Q: The target is PurS, a subunit of phosphoribosylformylglycinamidine synthase from Alicyclobacillus: MKTFDVEVRVWLKPSVFDPQGHAVEQALHTLGFDGAQNVRIGKYMHLTVTGDTEEEARKSVEQMCERVLSNPVMETYAYELKETVV

The starting design is a 92-residue minibinder: MSREEYLEEVEQIVEQFKDWMRGGAELMKEMLRDSPVLVAGVEEGLELFLEALEEAAEEKVKKGMSPEEISEQLAKEAFKKFEKAFEKAKAQ

Structure prediction before any mutation:
């Protein structure tokens, strides 16, 4: 059984309007940072997973992303996975 | 896709936009915390956004719009309602 370090990023699909990003952008403009444009907000997650192989760990992470960590209708995800040396 | 499944998907989209906008409003209020007038403008704008979002969703469901199309179009017009209220607060 092996342990893997995983980084997950989740963000809205490009065609989906981002209310959080636009709200932050408006606040930045209000505070004098008018050059801030196209602000988008996403989620960054770091976790560890276990599995007998890297392939099993990747499948588990992909299921986590698709079923729990992202909304597949509106969001896209990417992940990076690296075996933890113990 | 059944009618029930379709309506559940649309409701999930609507709730997700509501949650995102609530989160955006909280961030904005923290960034602008030194101005009670602007904070109040954010709160008023949020309420208008939430109301407009529900109305727009009902309208798009009546038109038979797919969930994917709804997710692409729903929040932009509602956010204009937020912007208008916030800009009014800025002018004070």
């Amino acid at each position: 059984m092996k342990t893997f370090d995983v980084e997950v990023r989740v963000w809205l699909k490009p065609s989906v309007f981002d209310p959080q990003g636009h709200a932050v952008e408006q606040a930045l403009h209000t505070l004098g940072f008018d050059g801030a444009q196209n602000v988008r907000i996403g989620k960054y997650m770091h976790l560890t997973v276990t599995g007998d192989t890297e392939e099993e760990a990747r499948k588990s992470v992909e299921q986590m992303c698709e079923r729990v960590l992202s909304n597949p209708v509106m969001e896209t995800y990417a992940y990076e996975l690296k075996e933890t040396v113990v | 896709m059944s009618r029930e499944e379709y309506l559940e998907e649309v409701e999930q989209i609507v709730e997700q936009f509501k949650d995102w906008m609530r989160g955006g409003a909280e961030l904005m209020k923290e960034m602008l915390r030194d101005s009670p007038v602007l904070v109040a403008g954010v709160e008023e704008g949020l309420e208008l956004f939430l109301e407009a979002l529900e109305e727009a969703a009902e309208e798009k469901v009546k038109k038979g719009m797919s969930p994917e199309e709804i997710s692409e179009q729903l929040a932009k017009e509602a956010f204009k309602k937020f912007e208008k209220a916030f800009e009014k607060a800025k002018a004070q």

How does it sit?

A: Binder helices 1 and 3 form the interface. On helix 1, I13, Q16, F17 and W20 gather around target M74, while L27, M28, M31 and L32 follow the target helix from A23 to L31. On binder helix 3, A75, K76 and F79 meet the target's own F17, in a loop. All structures and outcomes here are computed predictions, judged at the interface, rather than measurements.

Q: The first mutant has G23I and M28I, in helix 1. Binder G23 grazes target Q20, and M28 rests on target A23. What happens?

A: It ranks far worse, with no reliable bound pose. Isoleucine branches close to the backbone and may crowd the target helix, though either swap could be responsible.

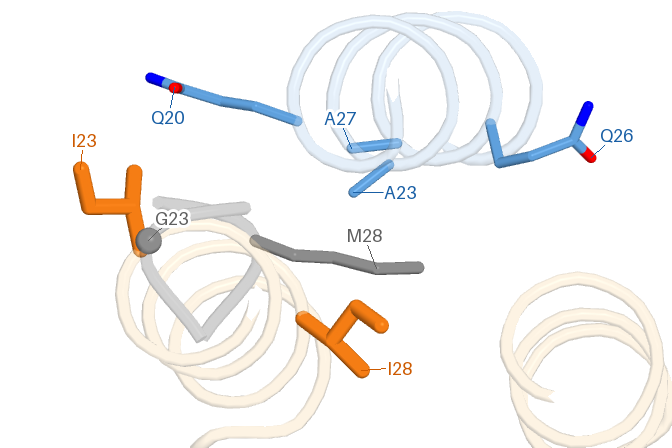
G23I and M28I near target Q20, A23 and A27, with old side chains gray, new ones orange and target residues blue. Dashes in these pictures mark polar contacts in a single prediction; the text goes by what most predictions agree on, which may be fewer bonds.

Q: What about Q16L with F82S? Binder Q16 lies against target M74, and F82, in helix 3, brushes target Q26.

A: Predicted affinity falls sharply, and the binder cannot be placed with confidence. Losing glutamine's polar group or phenylalanine's bulk might explain it.

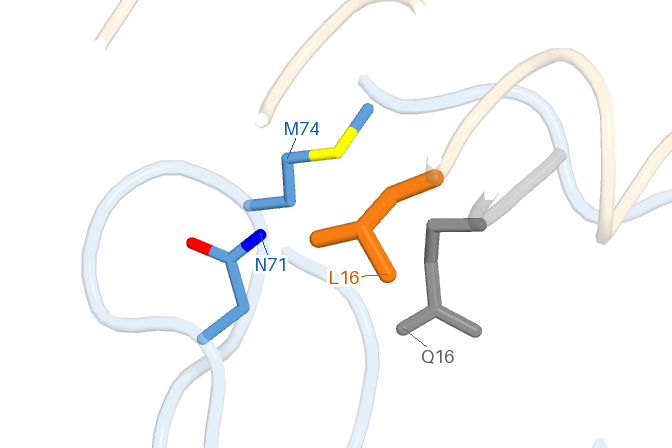
Q16L beside target N71 and M74.

Q: Binder L32 nestles against target A27, T30 and L31. How does L32V do?

A: The modelled interface deteriorates badly, leaving no dependable pose. Valine is shorter and less suited to a helix, so it probably fills this patch poorly.

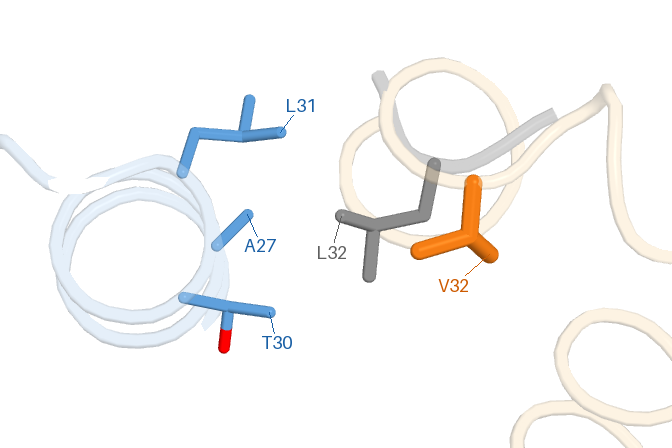
L32V overlaid on the earlier pose, by target A27, T30 and L31.

Q: And F79A? That binder ring touches target F17, H22 and A23.

A: This mutant ranks far worse. Its placement is uncertain, which suggests that the ring is an anchor spanning the target's loop and helix, beyond the reach of a methyl group.

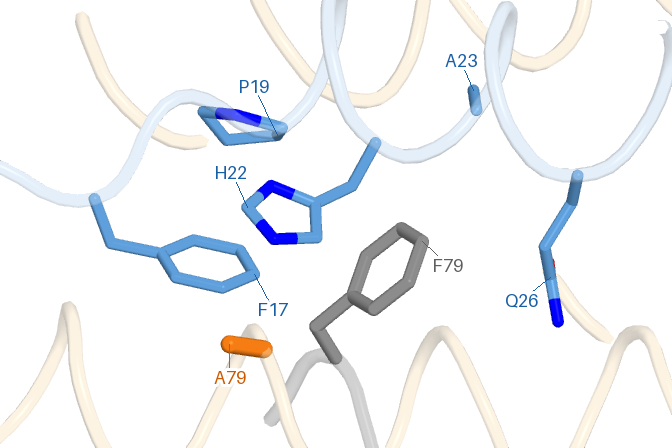
F79A overlaid on the earlier pose, by target F17, H22 and A23.

Q: In helix 1, E9 has no steady partner and L27 touches target V24. What do E9Q and L27I do?

A: Predicted affinity rises, and this becomes the working design. Binder I27 still meets target V24, and Q9 has no steady contact, so the contacts don't explain the gain or show which swap supplies it.

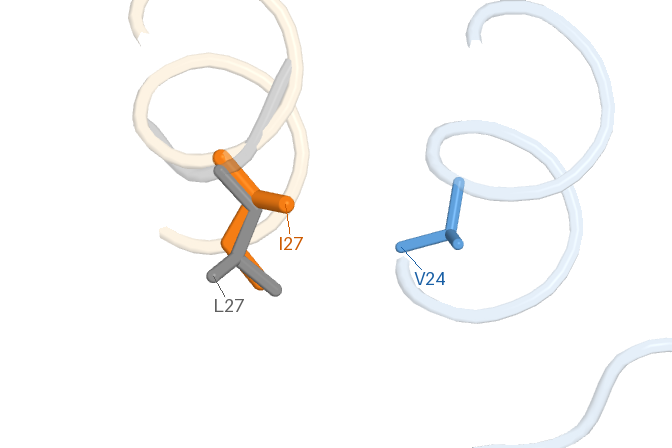
L27I against target V24.

Q: Binder S71, in helix 3, sits against target M74. What comes of S71A?

A: The ranking is about level, so the swap is not kept. Binder A71 still touches target M74, and F79 adds target P19. The hydroxyl seems dispensable.

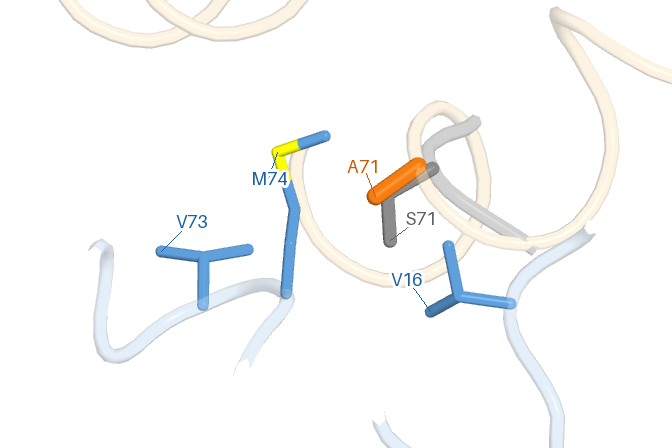
S71A near target V16, V73 and M74.

Q: Binder F79 now touches target Q26 as well as F17, H22 and A23, and binder E83 hydrogen-bonds to that glutamine. What about F79L with E83R?

A: Predicted affinity drops steeply, and no trustworthy pose emerges. Leucine lacks the ring's broad face, and arginine reverses a charge and may disrupt the hydrogen bond; either could matter.

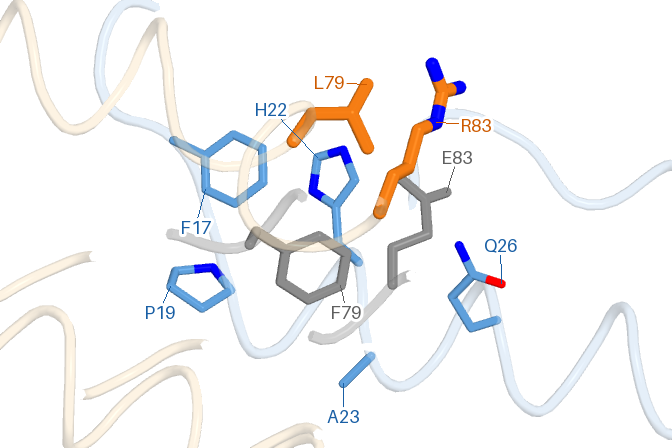
F79L and E83R overlaid on the earlier pose, by target F17, H22 and Q26.

Q: How about G23A with M28I? Binder G23 skims target Q20, while M28 covers target A23 and A27.

A: It ranks far worse and lacks a credible pose. Both mutants with M28I fare badly, hinting that flexible methionine fits these alanines better, but that swap never appears alone.

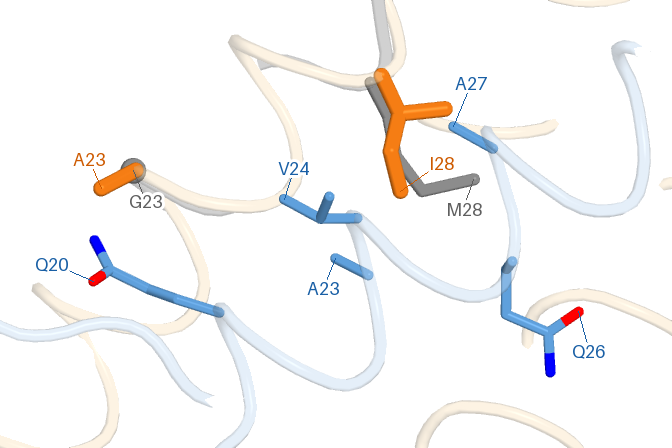
G23A and M28I overlaid on the earlier pose, by target Q20, A23 and A27.

Q: Binder F17 contacts target V16, P19 and M74. What does F17E do?

A: The modelled interface deteriorates. Glutamate retains only target M74, and its charge probably suits this nonpolar patch poorly.

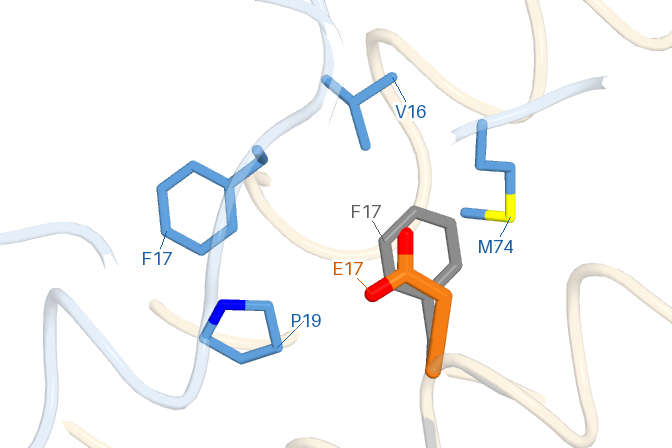
Binder F17E near target V16, P19 and M74.

Q: Suppose G23S comes with S71A, where binder G23 grazes target Q20 and S71 meets target M74?

A: That ranks better, and both swaps enter the working design. Binder S23 hydrogen-bonds to target Q20, and A71 stays on target M74. Binder I27 gains contact with target Q20, while W20 loses its packing and backbone hydrogen bond there; F79 adds target P19. Since S71A alone makes little difference, the new serine's hydrogen bond is the likelier cause.

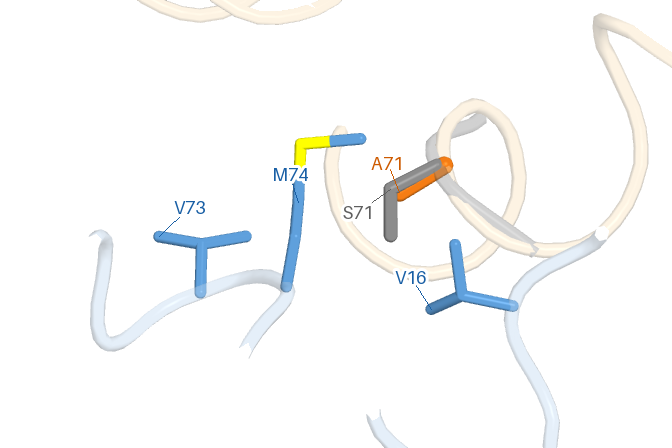
S71A, in this paired mutant, near target V16, V73 and M74.

Q: Binder W20 now lies against target L12, P19, M74 and E75. How does W20M fare?

A: The modelled interface improves greatly, making this the working design. Binder M20 fits against target L12, D18 and P19. Binder Q16 gains hydrogen bonds to target N71 and E75, and M28 reaches target A27, although I27 leaves target Q20 and A75 leaves target F17. The slimmer, flexible side chain plausibly lets helix 1 settle so that Q16 can reach its partners.

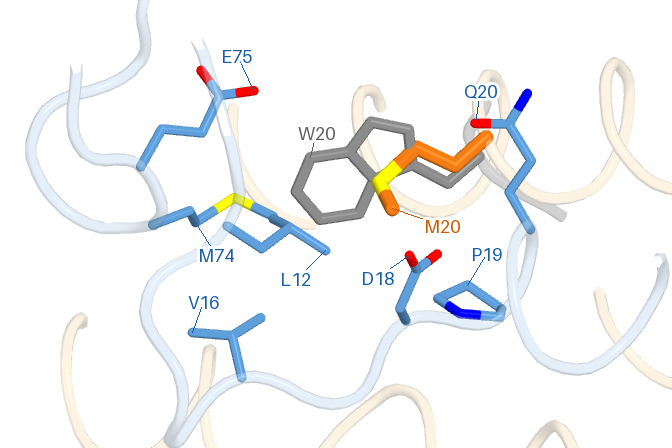
W20M among target L12, D18, P19, M74 and E75.

Q: What of Q16H with E72Y? Binder Q16 has those hydrogen bonds and touches target M74; E72, in helix 3, touches target S15.

A: Predicted affinity falls. Histidine keeps target M74 and the bond to E75, but loses the bond to N71. Binder Y72 touches target S15 and V16, and M20 loses target D18. The thinner hydrogen bonding may be the cost, though tyrosine could contribute.

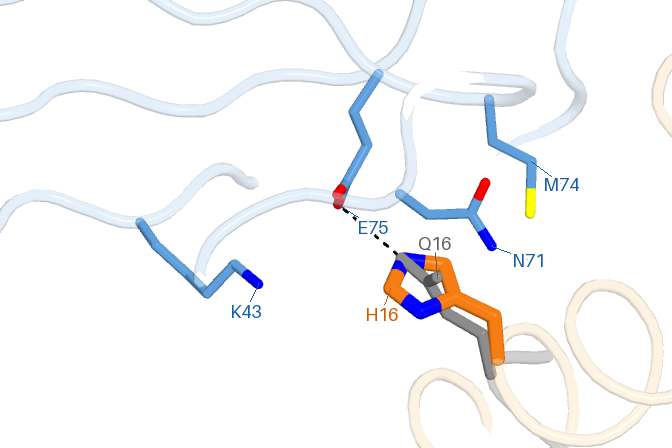
Q16H near target N71, M74 and E75.

Q: And F79D with K90L, in helix 3? Binder F79 spans target F17, P19, H22, A23 and Q26, while K90 just reaches target T30.

A: The mutant ranks far worse, with its position unresolved. A small charged group replacing the ring is the likely problem, given F79A, although K90L is not tested separately.

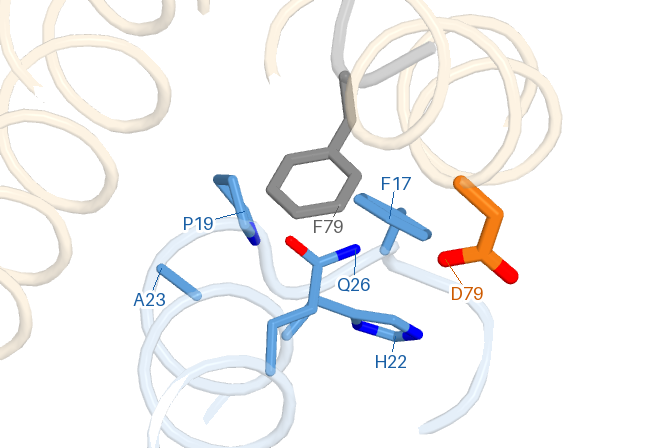
F79D overlaid on the earlier pose, by target F17, P19, H22, A23 and Q26.

Q: Binder Q9 brushes target V73, and A75 rests on target P19. What follows from Q9E and A75Y?

A: The modelled interface deteriorates severely. Binder E9 meets target V73 and Y75 meets target F17. Despite added contacts elsewhere, binder K76 loses target F17, M20 loses target D18, and S23 loses its bond to target Q20. Tyrosine's bulk may shift the binder, but the restored charge could also count.

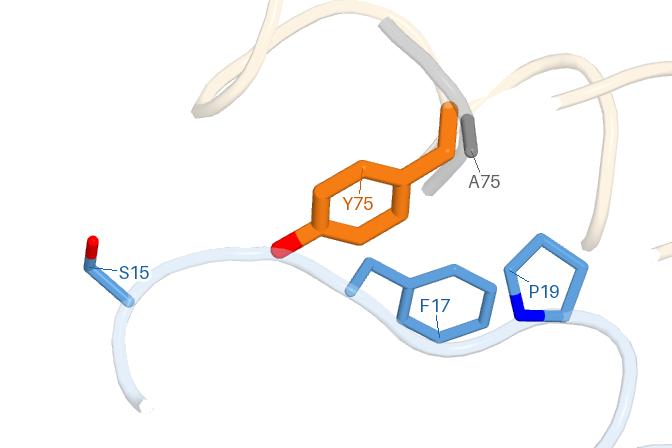
A75Y near target S15, F17 and P19.

Q: How about F17A with E68Q? Binder F17 covers target V16, P19 and M74; E68, in helix 3, skims target V73.

A: It ranks worse. Binder A17 hardly reaches target P19, and Q68 only grazes target K13, S15 and V73, while E72 gains a hydrogen bond to target S15. Lost nonpolar packing is a plausible cause, echoing F17E, though the swaps come together.

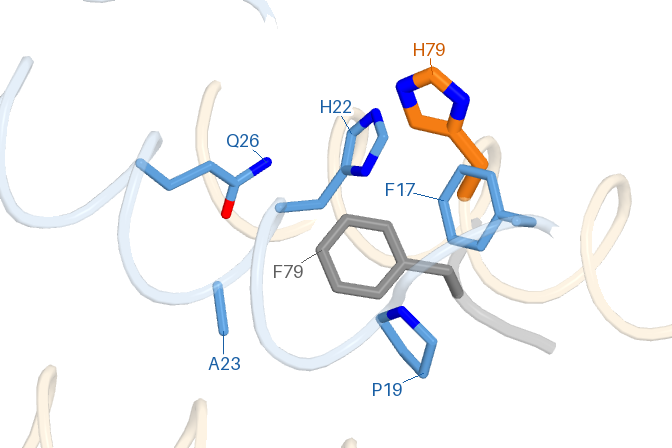
F79H overlaid on the earlier pose, by target F17, P19, H22, A23 and Q26.

Q: And M28V with F79H? Binder M28 lies on target A23 and A27, and F79 on target F17, P19, H22, A23 and Q26.

A: Predicted affinity falls a long way, and no convincing pose remains. Valine may be too short, or histidine too small and polar.

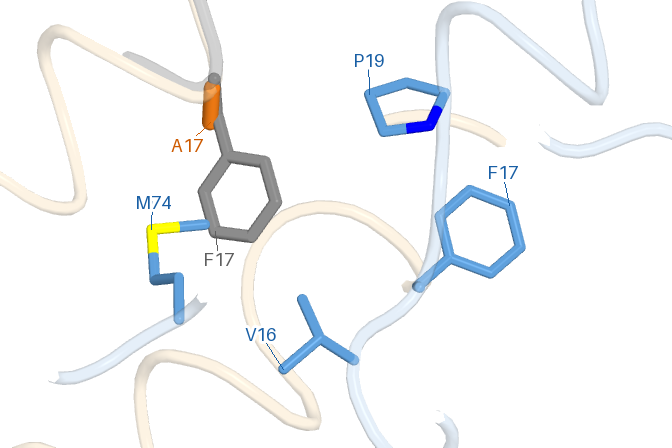
Binder F17A near target V16, P19 and M74.

Q: What about F17Y with A71L? Binder F17 contacts target V16, P19 and M74, and A71 lightly touches target V16, V73 and M74.

A: Predicted affinity falls. Tyrosine keeps the ring's partners, and leucine presses on the residues alanine only grazes. Other contacts appear, but binder I13 loses target M74. Crowding there or a poorly accommodated hydroxyl might be responsible; the contacts don't settle it.

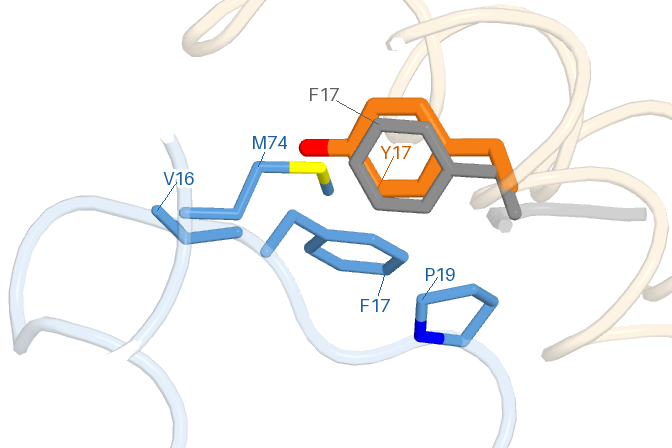
Binder F17Y near target V16, P19 and M74.

Q: Which design ranks best overall?

A: The one carrying E9Q, W20M, G23S, L27I and S71A, which ranks far better than the start and has a confidently predicted interface: MSREEYLEQVEQIVEQFKDMMRSGAEIMKEMLRDSPVLVAGVEEGLELFLEALEEAAEEKVKKGMSPEEIAEQLAKEAFKKFEKAFEKAKAQ

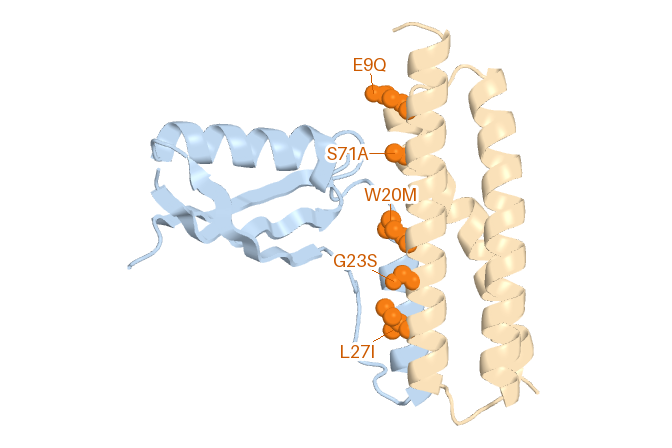
The final complex, with the target pale blue, the binder pale orange and side chains that differ from the start as orange spheres.

Q: What does this target want from a binder?

A: The predictions favor phenylalanine at binder position 79, across the target's loop and helix, and at 17, over target V16, P19 and M74. They favor leucine at 32, against target A27, T30 and L31, and methionine over tryptophan at 20. Paired swaps suggest, less firmly, methionine at 28, small residues at 71 and 75, serine at 23 to bond with target Q20, and glutamine at 16 to bond with target N71 and E75. They disfavor shrinking the nonpolar anchors or putting charge in their place, and possibly branching near the backbone at 28 or extra bulk at 71 and 75.